A minibinder against methylated-DNA--[protein]-cysteine S-methyltransferase

The surface covered by this binder was made up of helices and adjoining loops, with aromatic and aliphatic side chains lying among amides and charged groups. It belonged to methylated-DNA--[protein]-cysteine S-methyltransferase, and the binder was a 71-residue miniprotein that met it with two helices. Every structure and every effect on binding described here was computed rather than measured.

Target sequence: MEQEQYNSVTTRICKVVALIPTGYVASYGQVADLAGLPGRARSVSRALNQAPKALNLPWHRVVNSQNKLSFAKYSELYQAQKQLLLAEGVCFKGLTIAAEHRWQPPLSTLLQLEF

Starting binder sequence: SNEDDRWEIDMLEMALWQIDITERIEKRYIRRLIKAGASEGEIMKVTKQLINLMKLKKRIEDKLARKLAAQ

In the starting model, the binder's first helix supplied most of the interface. Its Trp7, Met11, Leu12, Met14 and Ala15 covered a patch formed by target Leu48, Asn49, Trp59, Phe71 and Leu77. Binder Glu13, Trp17 and Ile21 followed the target from Lys53 to Asn56, while binder Gln18 and Thr22 reached target Leu84. From the second helix, Leu56, Ile60 and Lys63 rested on the target helix that carries Glu76, Gln79, Ala80 and Gln83. Each variant was made from the best design so far, the incumbent, and ranked against it.

The variant with Ala15 to Leu gave a loss in predicted affinity and was set aside. Ala15, in the binder's first helix, had held its methyl group against target Trp59. With leucine there, the binder could not be placed reliably on the target. A plausible reading was that the larger, branched side chain did not fit where the helix ran close to the indole ring.

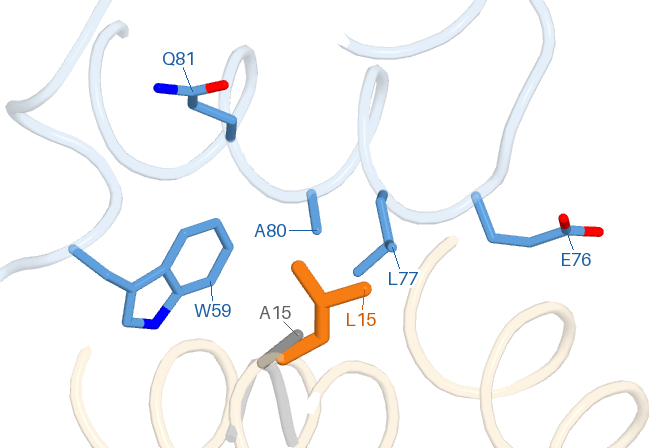
Binder Ala15 to Leu, laid onto the earlier design's pose, with the old side chain in gray, the new one in orange and target residues including Trp59, Leu77 and Ala80 in blue. Each close-up shows one of several predicted models, with close polar atoms joined by dashes; the text goes by what most predictions agree on, which may be fewer bonds.

Trp17 to Asn appeared highly beneficial to predicted binding, and this variant became the incumbent. The tryptophan, also in the first helix, had lain against target Lys53, Ala54 and Asn56 and formed a hydrogen bond to the Lys53 backbone. Asparagine only grazed Lys53 and Asn56, so the contacts alone did not explain the gain. A small amide may have suited this polar stretch better than a bulky ring, letting the rest of the helix settle more easily.

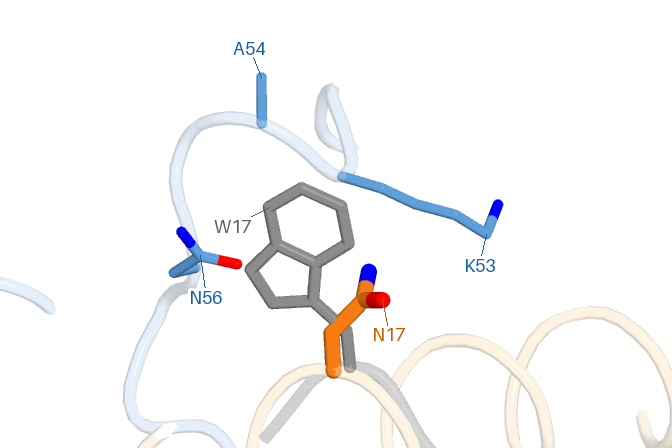
Binder Trp17 to Asn, with target Lys53, Ala54 and Asn56.

The Glu26 to Leu change was predicted to be neutral for binding and was not kept. Far along the first helix, glutamate and leucine each rested on target Ala87. A hydrocarbon side chain is the more natural partner for an alanine methyl group, but the exchange brought no evident advantage in this design.

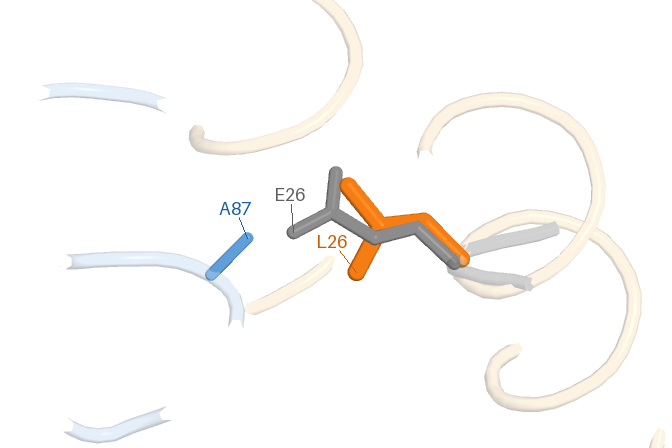
Binder Glu26 to Leu, with target Ala87.

The variant combining Glu13 to Arg with Met14 to Trp showed a large loss in predicted affinity. In the incumbent, Glu13 formed a salt bridge with target Lys53, and Met14 lay among target Leu48, Lys53 and Trp59, with a backbone hydrogen bond to Trp59. The variant had no dependable bound arrangement. Arginine would set one positive charge beside another, and a rigid indole might not fit where flexible methionine did, but the two effects could not be separated.

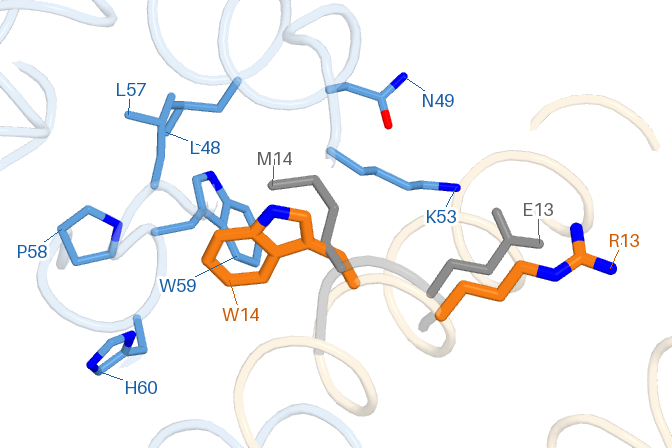
Binder Glu13 to Arg and Met14 to Trp, with target residues including Leu48, Asn49, Lys53 and Trp59.

Ala15 to Gly appeared severely detrimental to modelled binding. The mutation removed the methyl group that had touched target Trp59, and the binder's position became uncertain. Glycine also favors helices less than alanine does, so both packing and helix stability may have suffered. Together with the leucine result, this suggested a narrow tolerance for size at this position.

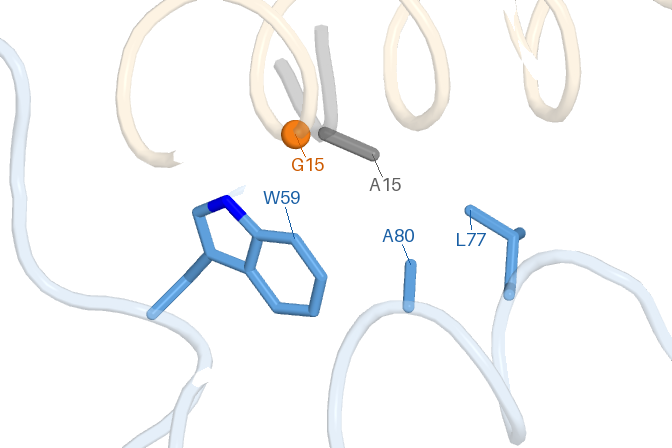
Binder Ala15 to Gly, with target Trp59, Leu77 and Ala80.

The Leu53 to Ala change was predicted to hurt binding greatly, and no trustworthy complex emerged. Binder Leu53, in the second helix, had made only a glancing contact with target Gln83, too little to account for such a loss. The leucine may instead have helped to hold the binder's own helices in the arrangement that the target required.

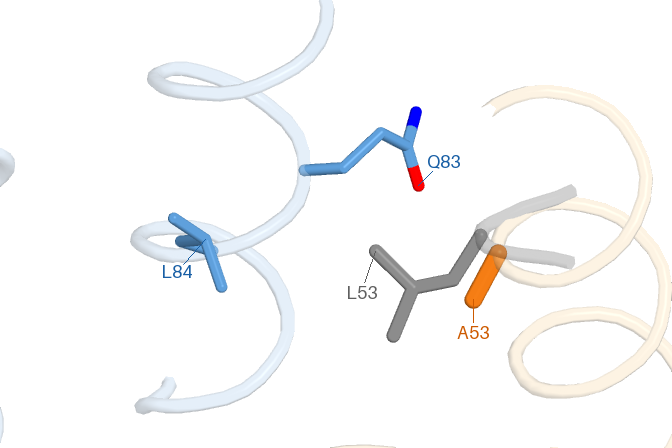
Binder Leu53 to Ala, with target Gln83 and Leu84.

The variant with Gln18 to Ser brought a gain in predicted affinity and became the incumbent, retaining Asn17. Glutamine, midway along the first helix, had leaned on target His60 and Leu84. Serine gave up His60, kept Leu84 and formed a hydrogen bond to target Trp59, while binder Trp7 came into contact with target Phe71. The short hydroxyl side chain seemed well placed to make a polar contact close to the helix.

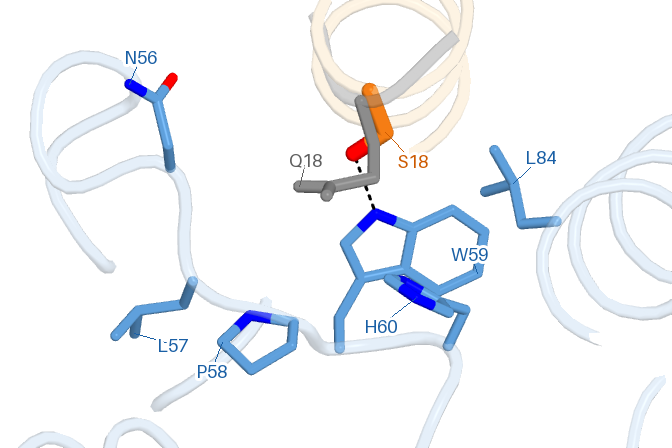
Binder Gln18 to Ser, with target residues including Trp59, His60 and Leu84.

Arg59 to His appeared inconsequential for predicted binding, so the arginine stayed. From the binder's second helix it had formed a salt bridge with target Glu76, whereas histidine lay against the same glutamate and hydrogen-bonded to it. One polar interaction apparently served about as well as the other.

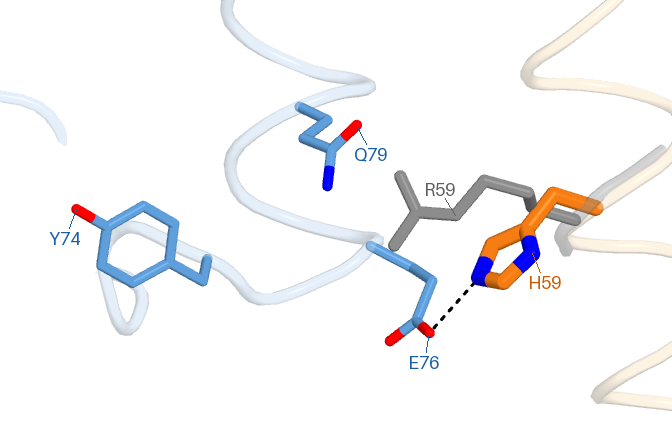
Binder Arg59 to His, with target Tyr74, Glu76 and Gln79.

The Lys63 to Gly change was neutral for computed binding and was not adopted. The lysine, a turn further along the second helix, had run alongside target Glu76 and formed a salt bridge with it. Glycine made no lasting contact with the target. This ion pair therefore seemed dispensable, perhaps because binder Arg59 remained available to the same carboxylate.

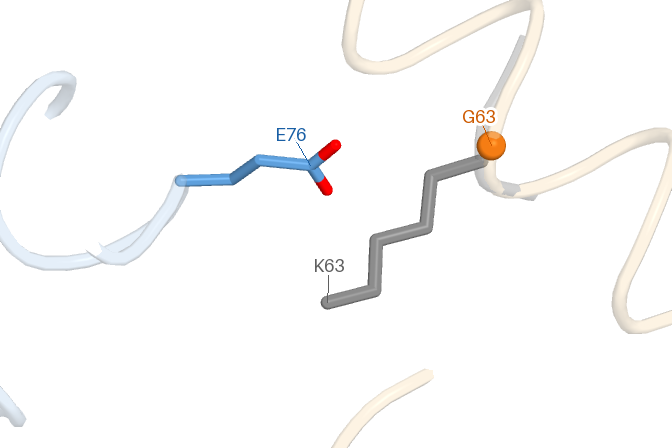
Binder Lys63 to Gly, with target Glu76.

The variant with Ile21 to Gln stood at parity with the incumbent in predicted affinity, and isoleucine was retained. In the first helix it had rested against Asn56 of a target loop, which glutamine only brushed. Since loosening this contact cost so little, close packing there was probably a minor part of recognition.

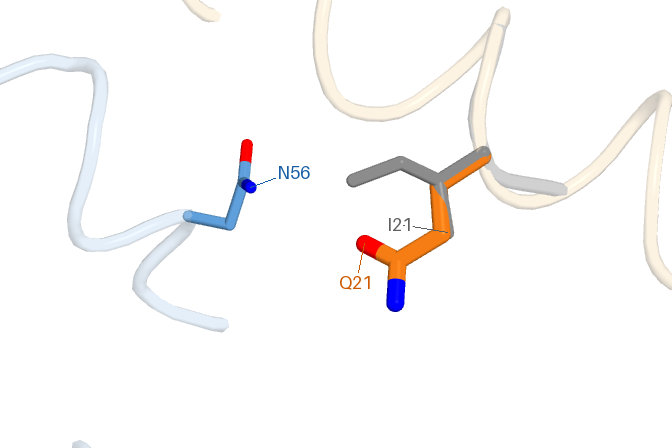
Binder Ile21 to Gln, with target Asn56.

Ala15 to Val together with Leu53 to Met appeared detrimental to predicted binding. Valine kept the contact with target Trp59 and added Leu77, while methionine exchanged a faint contact with target Gln83 for an equally faint one with Leu84. Other contacts shifted too: binder Trp7 moved from target Phe71 to Arg46, binder Leu56 moved from target Gln83 to Glu76, and binder Met11 left target Asn49. A beta-branched residue at position 15 could have nudged the helix out of place, although neither mutation was tested alone.

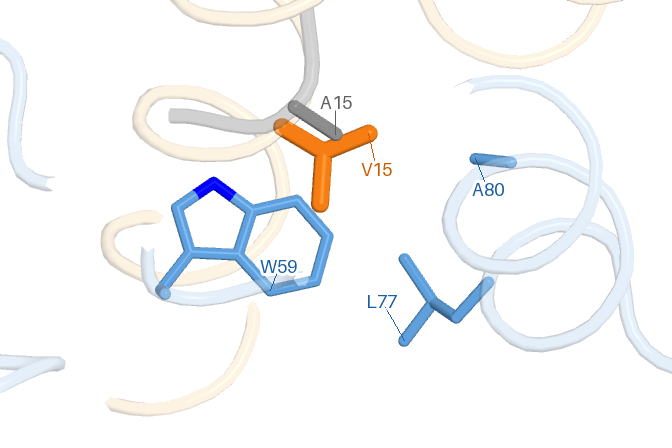
Binder Ala15 to Val, with target Trp59, Leu77 and Ala80.

The paired changes Asp10 to Asn and Glu26 to Leu were predicted to help binding, and both passed into the new incumbent. Asp10, early in the first helix, had scarcely reached target Asn49 and Lys53, but asparagine settled against Asn49 and hydrogen-bonded to it. Leu26 firmed up what had become a marginal contact with target Ala87, and binder Leu53 closed on target Gln83. The earlier neutral result for Leu26 pointed toward Asn10, whose uncharged amide can both donate and accept hydrogen bonds. That result came from a different incumbent, however, so the credit remained uncertain.

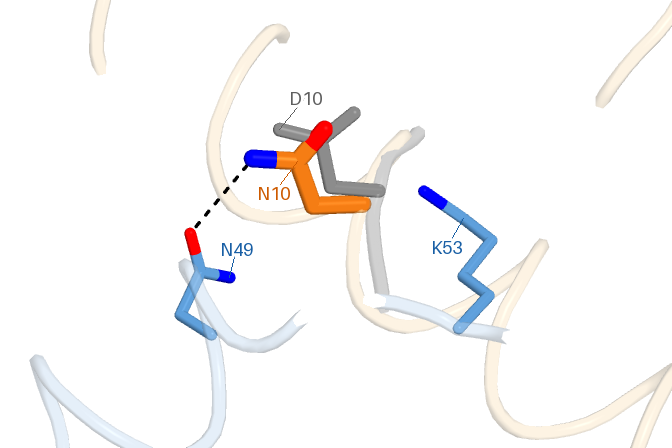
Binder Asp10 to Asn, with target Asn49 and Lys53.

The variant with Ser18 to Trp roughly matched the incumbent in predicted affinity and did not replace it. Tryptophan lost the hydrogen bond to target Trp59 but bonded to the backbone of Asn56 and Leu57, spreading over those residues and Pro58, His60 and Leu84. Binder Met14 gained contacts with target Leu48 and Trp59, while binder Leu53 drew away from Gln83. There was evidently room for a large ring at position 18, though its broader contact may only have repaid what was lost.

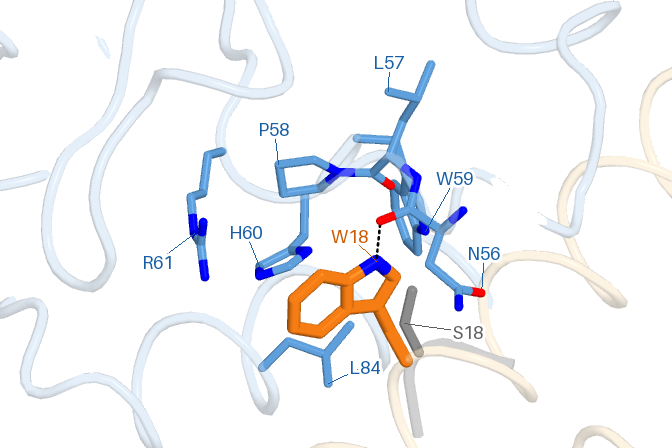
Binder Ser18 to Trp, with target Asn56 through Arg61 and Leu84.

Ala15 to Tyr appeared detrimental to modelled binding. Where alanine had touched target Trp59, tyrosine instead reached His60, Phe71, Leu77, Ala80, Gln81 and Leu84. Binder Asn10 and Ile19 also gained contacts, but Ser18 lost its hydrogen bond to target Trp59, and binder Met11 and Leu53 lost their packing against target Asn49 and Gln83, respectively. The ring seemed to win its new neighbors at the expense of the close fit around Trp59.

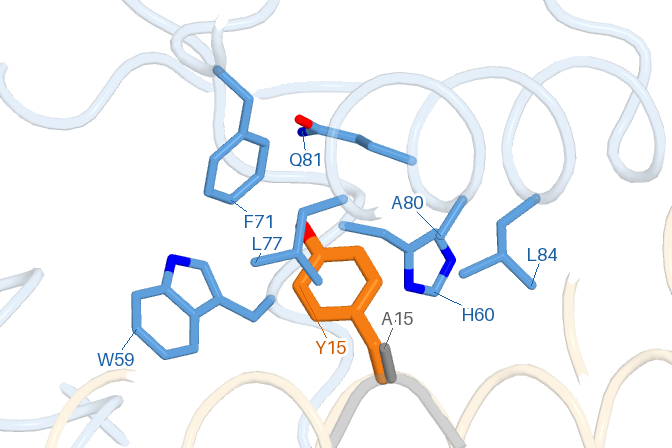
Binder Ala15 to Tyr, with target residues including Trp59, His60, Phe71, Leu77 and Leu84.

The Ser18 to Asp change hurt predicted binding severely. Aspartate preserved both the hydrogen bond to target Trp59 and the contact with Leu84. Elsewhere, binder Met14 gained target Leu48 and binder Leu53 lost Gln83, but both shifts had also accompanied the neutral tryptophan variant, so the contacts offered little explanation. A likely cost was that of stripping water from a carboxylate and holding it beside largely nonpolar side chains.

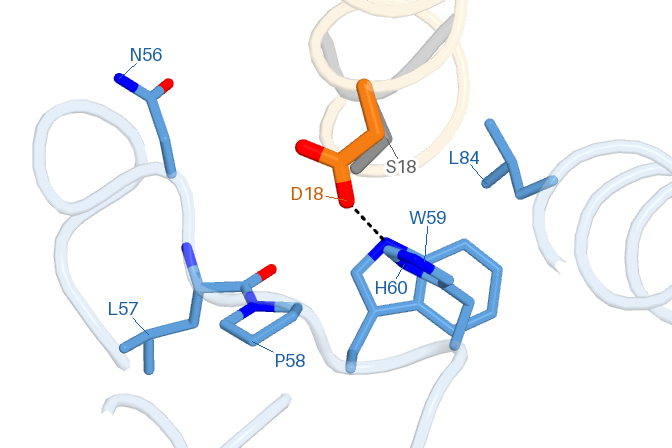
Binder Ser18 to Asp, with target residues including Trp59, His60 and Leu84.

The variant with Glu13 to Tyr gave parity in predicted affinity, and glutamate was kept. Tyrosine gave up the salt bridge with target Lys53 but still lay against that residue, and binder Met14 picked up target Leu48. An aromatic ring can pair favorably with both the hydrocarbon chain and the charge of a lysine, which may have made up for the missing ion pair.

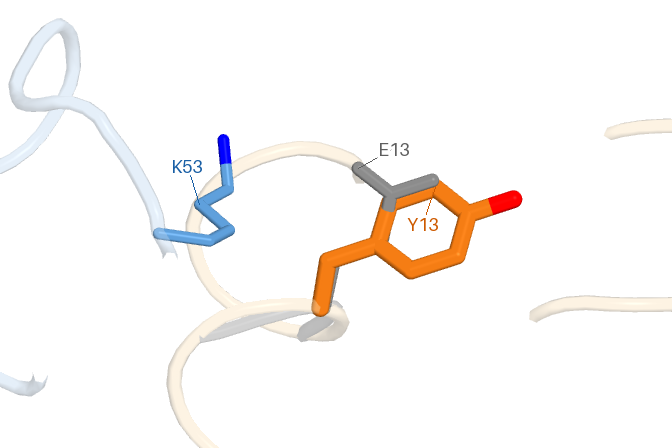
Binder Glu13 to Tyr, with target Lys53.

Trp7 to Gln combined with Ser18 to Gln appeared detrimental to computed binding. At position 7, glutamine maintained the packing and the backbone hydrogen bond with target Asn49. At position 18, it traded the hydrogen bond to target Trp59 for bonds to the backbone of Asn56 and Leu57, and lay against Trp59, His60 and Leu84. The loss agreed with the earlier preference for serine over glutamine, but removal of the binder's indole at position 7 could also have contributed.

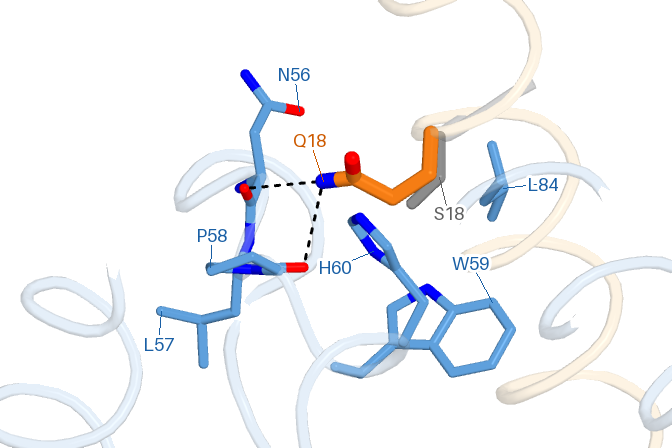
Binder Ser18 to Gln, with target residues including Asn56, Leu57, Trp59, His60 and Leu84.

The Ile21 to His change was predicted to be neutral for binding, and the incumbent stood. Histidine rested on target Asn56 much as isoleucine had. With aliphatic, amide and aromatic side chains all ranking alike, this part of the target loop seemed to ask little of binder position 21.

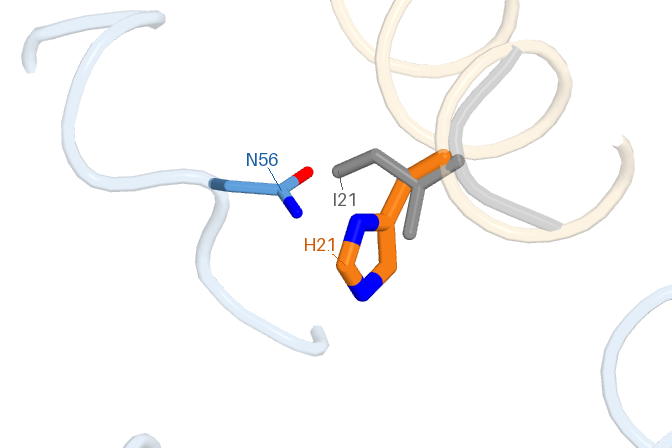
Binder Ile21 to His, with target Asn56.

The best design overall carried Asp10 to Asn, Trp17 to Asn, Gln18 to Ser and Glu26 to Leu, and it ranked far above the starting binder in predicted binding. Its interface was modelled with confidence, and in that model binder Asn17 formed hydrogen bonds to target Asn56 and to the backbone of target Lys53.

Final binder sequence: SNEDDRWEINMLEMALNSIDITERILKRYIRRLIKAGASEGEIMKVTKQLINLMKLKKRIEDKLARKLAAQ

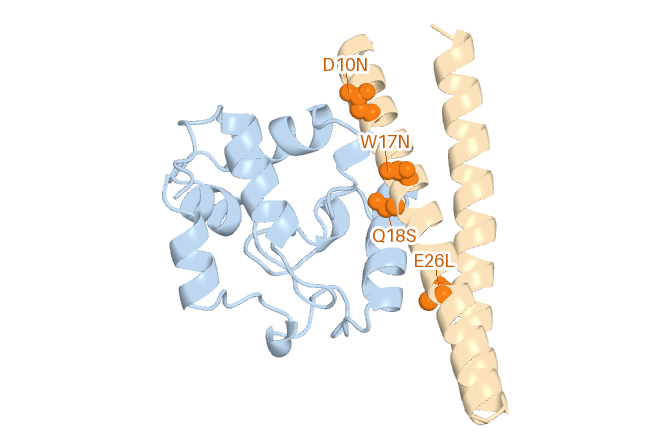
The whole final complex, with the target in pale blue, the binder in pale orange and the side chains that differ from the start as orange spheres.

The predictions favored a binder whose first helix lay close against target Trp59, with nonpolar contacts at the center and compact, uncharged hydrogen-bonding groups around them. Alanine was preferred at binder position 15, beside the packing supplied by Trp7, Met11, Leu12 and Met14, whose individual contributions were not isolated. Asparagine was favored over tryptophan at position 17, facing target Lys53 and Asn56. Serine suited position 18, although tryptophan did about as well. Asn10 against target Asn49 and Leu26 against target Ala87 were favored as a pair. In the second helix, Leu56 and Ile60 lay on the target, and Leu53 was worth keeping despite its modest direct contact. Binder positions 13, 21, 59 and 63 tolerated the single mutations tried there.

The predictions argued most strongly against glycine at binder position 15, aspartate at 18, alanine at 53, tryptophan at 17 and the combination of Arg13 with Trp14. They also disfavored every variant that enlarged position 15. On this surface they rewarded a close fit and suitable polarity around target Trp59 more than a wider spread of contacts.